A lysine sits amid the hydrophobic side chains of this site on the DUF3243 domain-containing protein from Bacillales, offering both a charged tip and an aliphatic stem to pack against. The binder is a 67-residue minibinder that meets it with two helices. All structures and outcomes here are computed predictions, untested by experiment.

Target sequence: MEHTNGSAETNSKVENKLENMGSEKKDEILSSFEGFKDYLGGKVSLGKKMGLNEEQLANAAQKVGDYLAKKEEPRNREEKLLQELWKSGNEEEQHALSHLLVKLVG

Starting binder: SPVERLIRSQIEIDERLADEGGREIQEAEASGSPEEERRAIDKGIGTLITMFINAILIMILKAAANQ

Modelled complex:
Amino acid sequence: MEHTNGSAETNSKVENKLENMGSEKKDEILSSFEGFKDYLGGKVSLGKKMGLNEEQLANAAQKVGDYLAKKEEPRNREEKLLQELWKSGNEEEQHALSHLLVKLVG
Amino acid sequence: SPVERLIRSQIEIDERLADEGGREIQEAEASGSPEEERRAIDKGIGTLITMFINAILIMILKAAANQ
């Protein structure tokens, strides 16, 4: 049985739609730190409603960090700094950073 | 706008997936099977990972568009 098809299809759709959008509207929606924080905080809240505890949320964030460090080439200074910090840290430091990120957006 | 529709669509999809995941975890807990509970939780974690990746991709594309 397929267990992940909806999420993978959603990722591809997001990439396609973003390529077709005008930059001015993207800026208005995602321009503020408060908007970004609320958007990601909403995902943390959904995880909590599923019954995931803080350690499980941090584990998810850590796997996201591992994925992005391996897959994404940095496109701006913020991504480059975060990627370098992630790659420089050991597993314990990466886990602590994941907890901080969950707290920052949650 | 196209960006607003994208964000609304992703919010609605994520909410439906979270409702389904929460129900699956509750059903697994009620089954009394620790293995089923672990599997449902692992699936929920995977769903959350995808939600975060999608949100991060949107922010990366926004930053690129500002250049």

The lysine is target K43, and it forms a salt bridge with D14 on binder helix 1, a helix that also rests on target Y39, L46 and M50. Helix 2 does most of the packing, with L48, M51 and F52 gathered around the lysine, I45 against target L52, Q56 and A60, and M59 on target F36. Each variant is made from, and compared with, the best design so far, which I call the reference.

The I7L/L57Y variant, modelled with the target, seems to bind about as well as the start, which remains the reference. On helix 1, L7 packs on target Y39, which isoleucine only grazed. On helix 2, Y57 hydrogen-bonds to target Y67, where leucine had no steady partner. The pose shifts, and the added contacts bring no evident benefit.

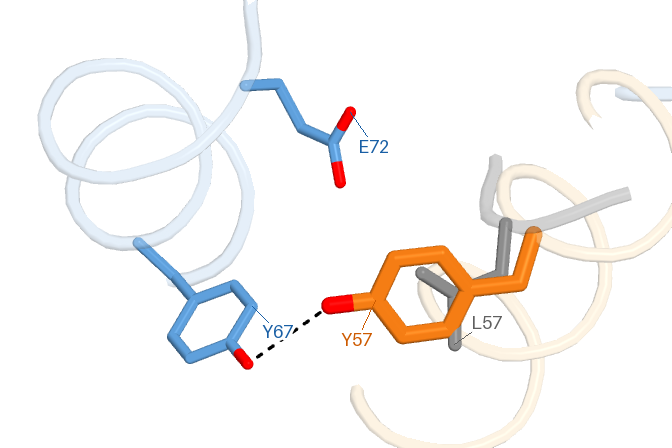
Binder L57Y near target Y67 and E72, with the old binder laid onto the new pose, the old side chain gray, the new one orange and target residues blue. Dashes in these pictures mark polar contacts in a single prediction; a bond that most other predictions lack is treated as absent in the text.

There is reason to expect that I45M/I60R makes binding much stronger, and this variant becomes the reference. Late in helix 2, I60 hardly reached the target, whereas R60 forms salt bridges with target E72 and E79, hydrogen-bonds to the E73 backbone and lies against R75 despite their like charge. Binder M45 trades target A60 for N59, and the pose shifts. Arginine's fit to this largely acidic patch is the likelier explanation, though the substitutions are not separated.

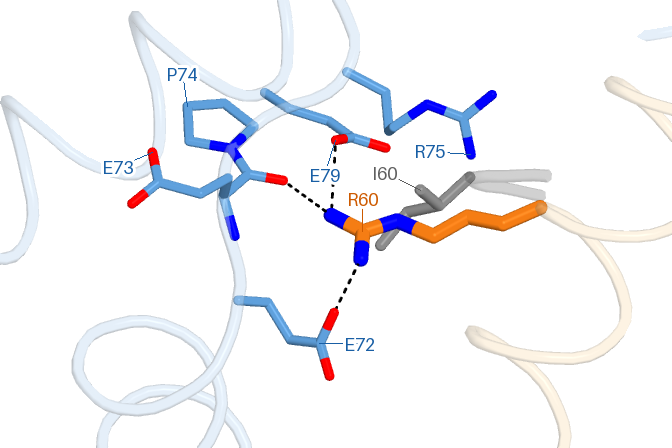
Binder I60R with target E72, E73, P74, R75 and E79.

G21A/A55G likely disfavors complex formation strongly. Binder A21, on helix 1, settles on target M50, as do binder A18, T47 and M51. On helix 2, however, G55 gives up alanine's packing on target Y39 and K43, and binder L48 leaves target A60. The missing methyl and glycine's poor helix propensity may outweigh the gains.

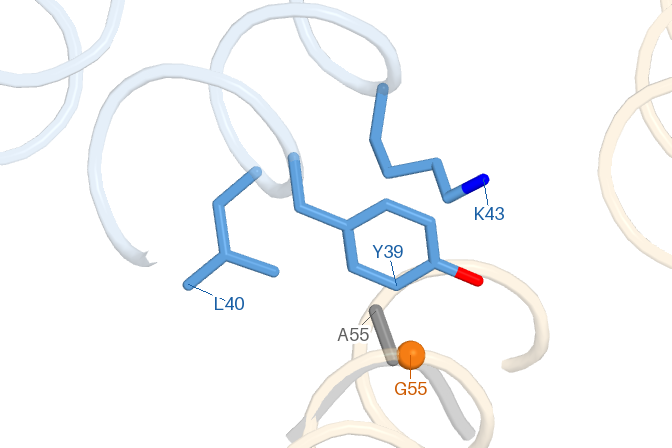
Binder A55G with target Y39, L40 and K43.

In the modelled complex, I49A/I53L appears to be a stronger binder, and both substitutions are carried forward. In the middle of helix 2, A49 keeps target A60 but releases K63 and V64, while L53 keeps target Y67 and exchanges V64 for L68. Binder L48 now reaches target L57, and binder F52 reaches target A60 and A61. Removing the β-branched side chains may let the helix seat more closely.

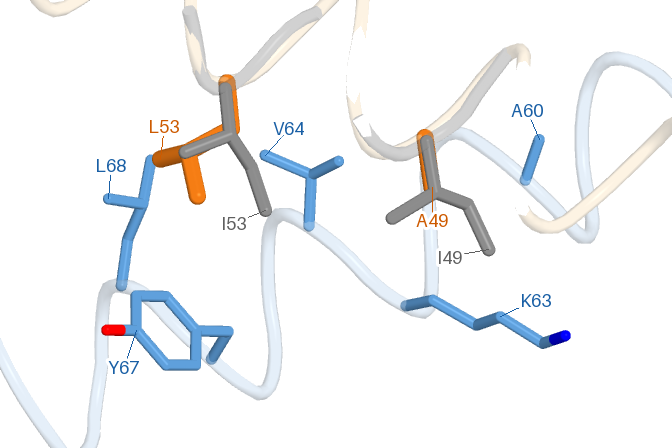
Binder I49A and I53L with target A60, K63, V64, Y67 and L68.

We can expect A55F/R60K to make binding much weaker. The binder can no longer be placed reliably, so only the old contacts can guide us. Its A55 fitted against target Y39 and K43, where a phenyl ring probably has no room, and lysine may not reproduce the way R60 spanned target E79 and the E73 backbone.

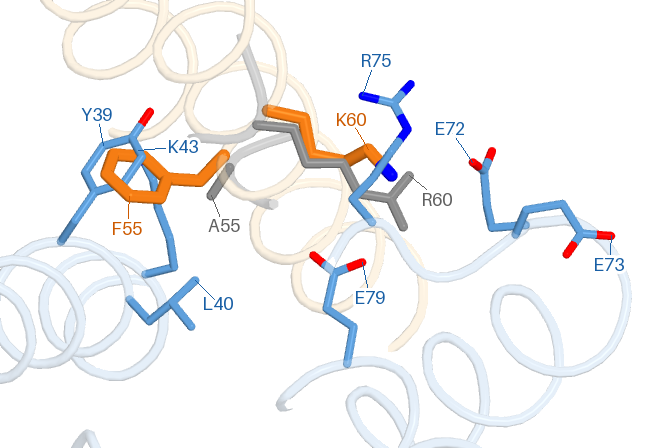
Binder A55F and R60K, laid onto the earlier pose, with target Y39, L40, K43, E72, E73, R75 and E79.

G44P/L48V is predicted to work heavily against complex formation. Binder L48 reached target K43, G47, L52, L57 and A60; the shorter valine keeps L52 and A60 and picks up M50. Binder P44 also packs on target M50, which glycine only brushed, while binder I25 loses it. I suspect both a poorly filled hydrophobic patch and distortion of helix 2 by proline.

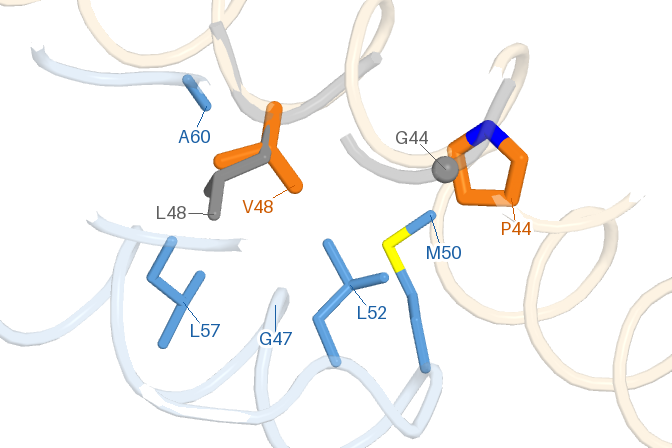
Binder G44P and L48V with target G47, M50, L52, L57 and A60, the old binder laid onto the new pose.

Modelled with the target, A55L/M59V looks a far weaker binder, and no trustworthy arrangement emerges. Leucine probably crowds the place binder A55 held beside target Y39 and K43. Valine, one turn along, lacks the reach that let M59 cover target F36, Y39 and L40.

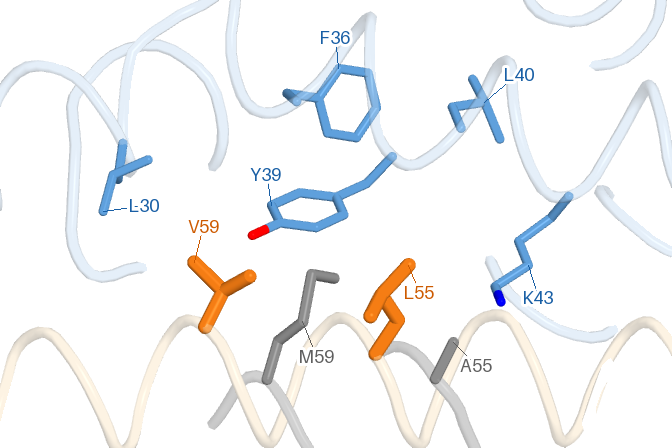
Binder A55L and M59V with target L30, F36, Y39, L40 and K43.

There are grounds to expect much weaker binding from A55L/I56E, whose placement is also uncertain. Besides enlarging binder position 55, it puts a carboxylate where I56 skirted the hydrophobic target V64 and L68. Leucine is the common factor with the previous variant, but partly burying a charge could carry its own cost.

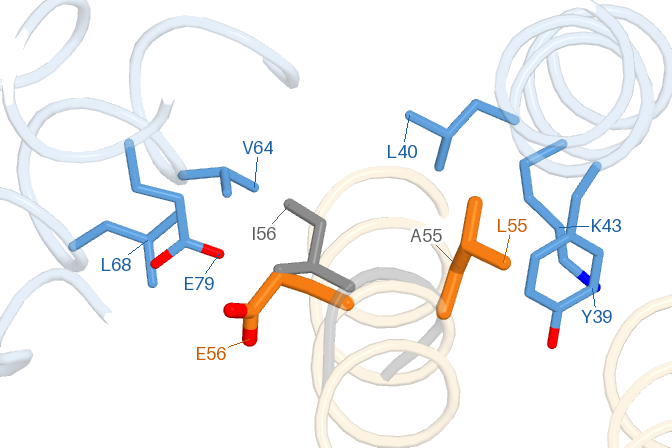
Binder A55L and I56E, laid onto the earlier pose, with target Y39, L40, K43, V64, L68 and E79.

I11E/F52H likely makes complex formation far less favorable. Binder position 11 stays at the margin of target Y39 and K43. At the center, H52 retains target K43 and V64 but loses phenylalanine's contacts with V44, A60 and A61, and binder L48 and A49 shed packing too. A polar ring seems ill suited to this nonpolar surface.

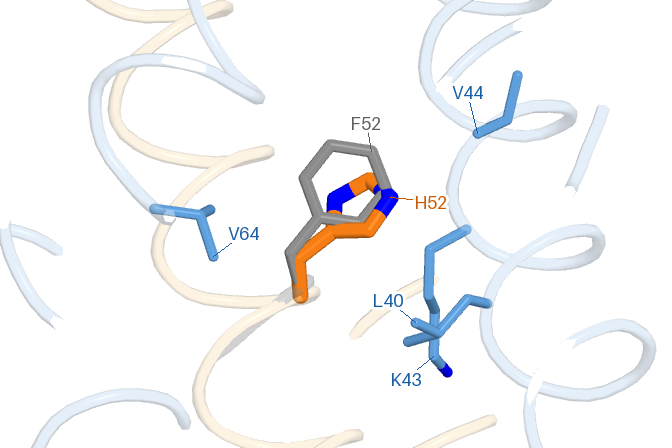
Binder F52H with target L40, K43, V44 and V64, the old binder laid onto the new pose.

The M51K/I58M variant is, as modelled, a much weaker binder with no dependable pose. Binder M51 lay on target K43 and L46, so a lysine there would plausibly bring like charges together and spoil hydrophobic packing. Binder I58 only skimmed target Y39, making it the less obvious suspect.

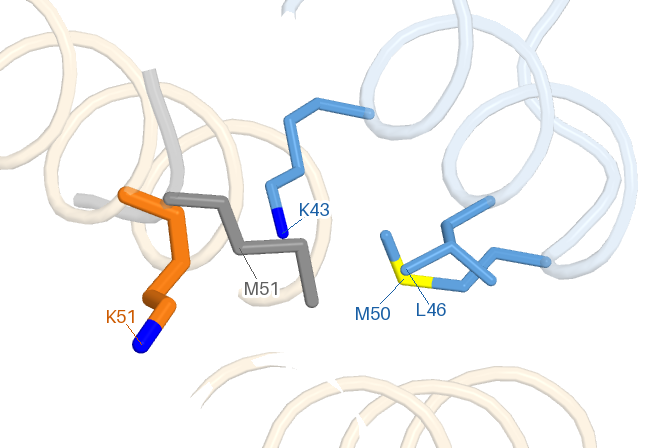
Binder M51K, laid onto the earlier pose, with target K43, L46 and M50.

G44M/M59W can be expected to weaken binding greatly. The complex is too uncertain to read new contacts from, but both substitutions add bulk to helix 2. Binder G44 passed close to target M50 and L52, while the flexible M59 fitted among target F36, Y39 and L40, where a rigid indole may not.

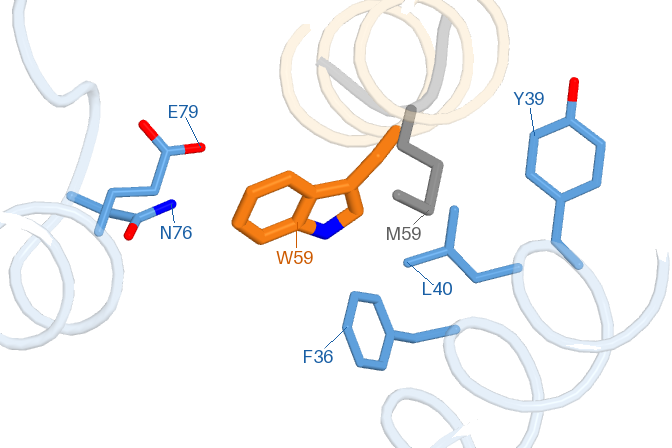
Binder M59W, laid onto the earlier pose, with target F36, Y39, L40, N76 and E79.

A49R/L53F likely disfavors the complex by a wide margin. Binder R49 adds target K63 to its contact with A60, F53 swaps target L68 for V64, and binder R60 gains packing on target E72. These contacts do not explain the drop, although a large cation beside a target lysine may be unwelcome.

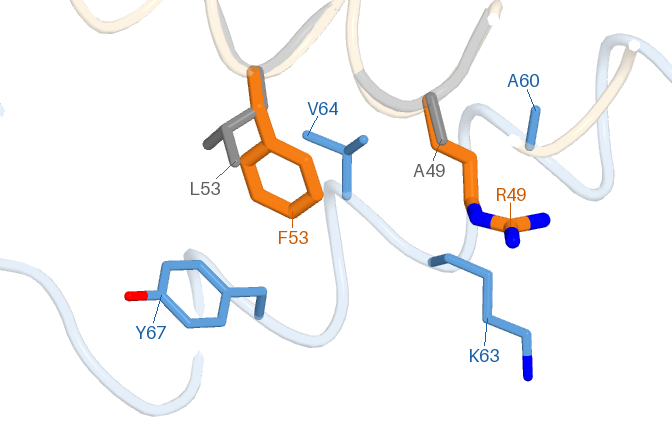
Binder A49R and L53F with target A60, K63, V64 and Y67, the old binder laid onto the new pose.

In complex with the target, D14A/M45E is modelled as a weaker binder. Its E45 leaves target L52 but gains a hydrogen bond to N59 and a salt bridge with K63. Meanwhile A14 forfeits the salt bridge from helix 1 to target K43. Apparently the new polar contacts do not repay what is lost.

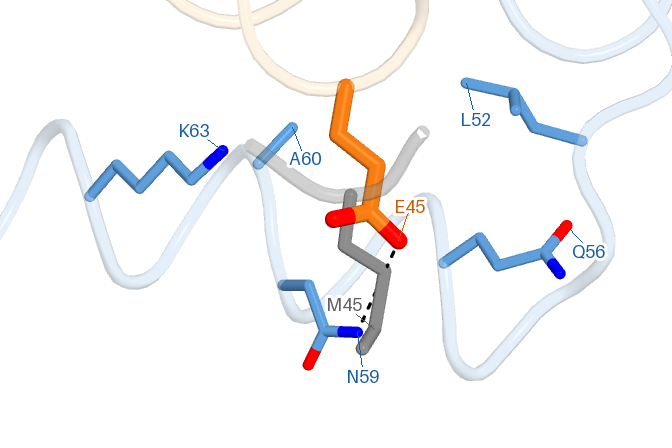
Binder M45E with target L52, Q56, N59, A60 and K63.

There is reason to expect far weaker binding with L53F/R60K. Binder F53 keeps target Y67 and L68 and adds V64. Binder K60 pairs with target E72 but loses E79 and the E73 backbone, suggesting that charge alone cannot replace arginine's broad guanidinium group. F53 also appeared in the poorly ranked A49R/L53F, however, so either substitution could be responsible.

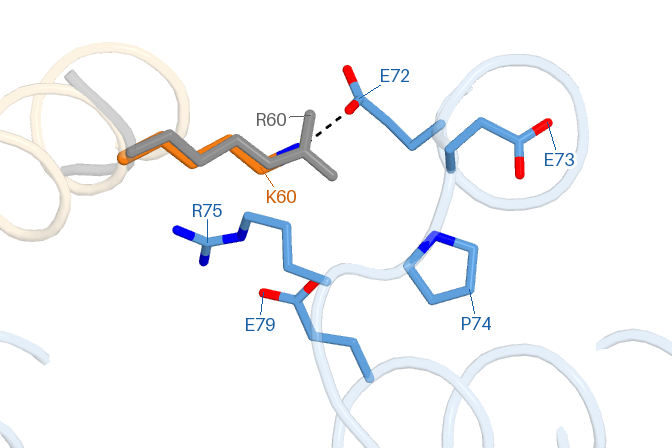
Binder R60K with target E72, E73, P74, R75 and E79.

I56H/R60G is predicted to hinder complex formation severely. Binder H56 engages more than isoleucine did, packing on target L68 and hydrogen-bonding to E79. But G60 surrenders arginine's network with target E73, R75 and E79, and binder A49 and A55 lose packing as well. The missing arginine is probably the larger effect.

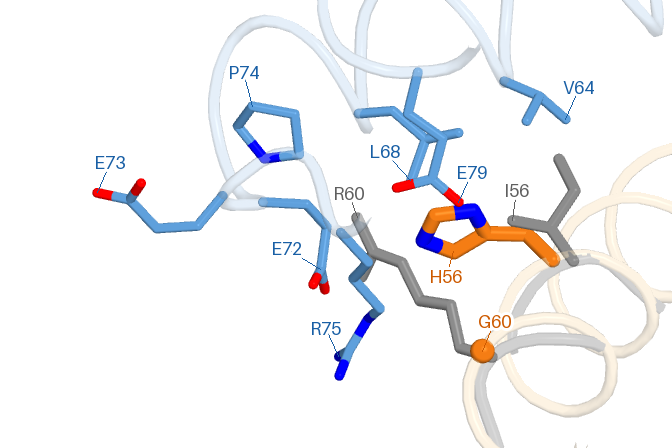
Binder I56H and R60G with target V64, L68, E72, E73, P74, R75 and E79.

The F52L/L57H variant, modelled with the target, is seemingly a stronger binder and becomes the reference. Of phenylalanine's partners, binder L52 keeps only target V64, while H57 packs on and hydrogen-bonds to target E72 from a previously idle position. The new link to the loop may supply the gain, with leucine preserving a nonpolar center as H52 did not, but neither substitution is tested alone.

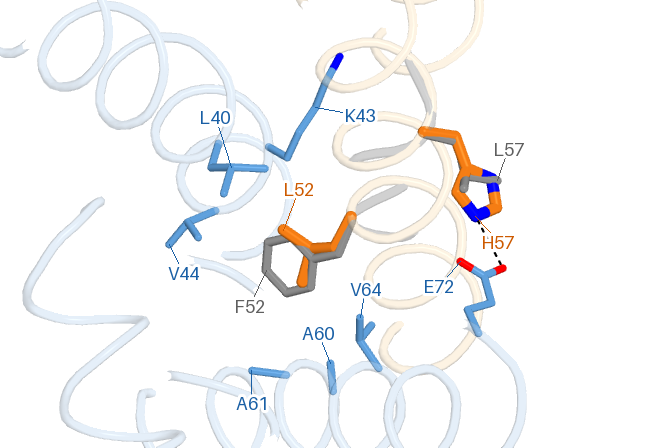
Binder F52L and L57H with target L40, K43, V44, A60, A61, V64 and E72.

We can expect A18L/A49T to make binding weaker. On helix 1, L18 extends beyond target L46 to K49 and M50, but neighboring binder D19 loses its salt bridge with target K49. Binder T49 only grazes target A60, on which alanine packed. Either position may simply be better served by a small side chain.

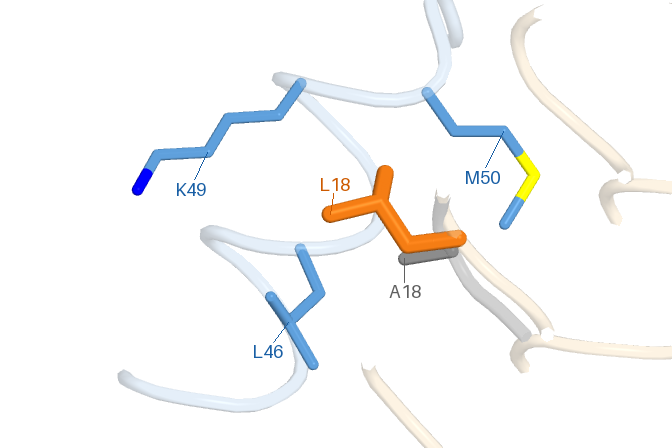
Binder A18L with target L46, K49 and M50.

G22R/M45I likely leaves complex formation about unchanged, and the reference stands. On helix 1, R22 packs on target M50, which glycine scarcely met, and on helix 2, I45 adds target N59, A60 and K63. Binder D19 again loses target K49, so gains and losses may cancel. The result also hints that I60R mattered more than I45M.

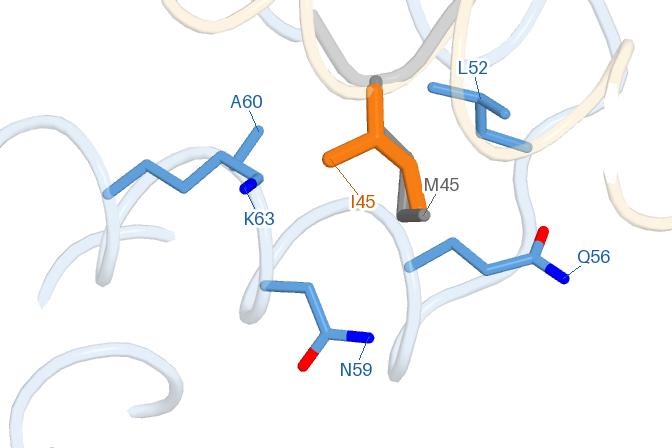
Binder M45I with target L52, Q56, N59, A60 and K63.

The best design overall carries I45M/I49A/F52L/I53L/L57H/I60R. It is predicted to bind far better than the start, with a confidently modelled interface.

Final binder: SPVERLIRSQIEIDERLADEGGREIQEAEASGSPEEERRAIDKGMGTLATMLLNAIHIMRLKAAANQ

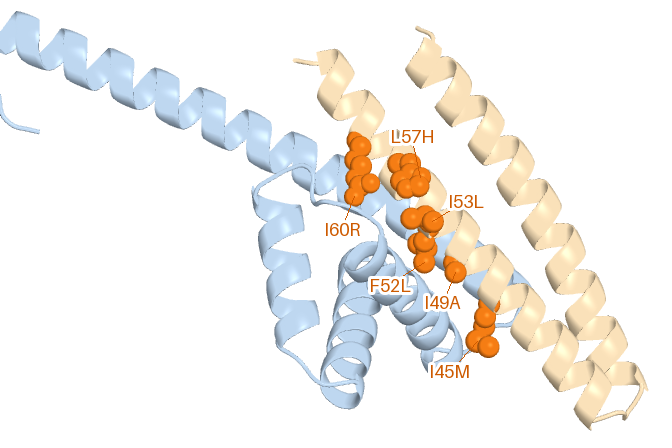
The whole final complex, with the target pale blue, the binder pale orange and side chains that differ from the start as orange spheres.

The predictions favor a hydrophobic face on binder helix 2 with carefully graded side-chain sizes, although paired substitutions leave each positional preference an inference. Binder L48 and M51 cover the surface around target K43, leucine or phenylalanine at 52 meets target V64, L53 lies on target Y67 and L68, and M59 fits among target F36, Y39 and L40. Methionine or isoleucine serves at binder position 45. Alanine is favored at binder 49 and especially 55, where every variant with a smaller or larger residue fares far worse.

Polar contacts frame that face. The models favor binder R60 and H57 at the acidic patch formed by target E72 and E79, and binder D14 and D19 opposite target K43 and K49. They argue against bulk at binder 44, 49 and 55, phenylalanine at 53, polar or charged residues at 51, 52 and 56, proline within helix 2, and replacing R60 even with lysine.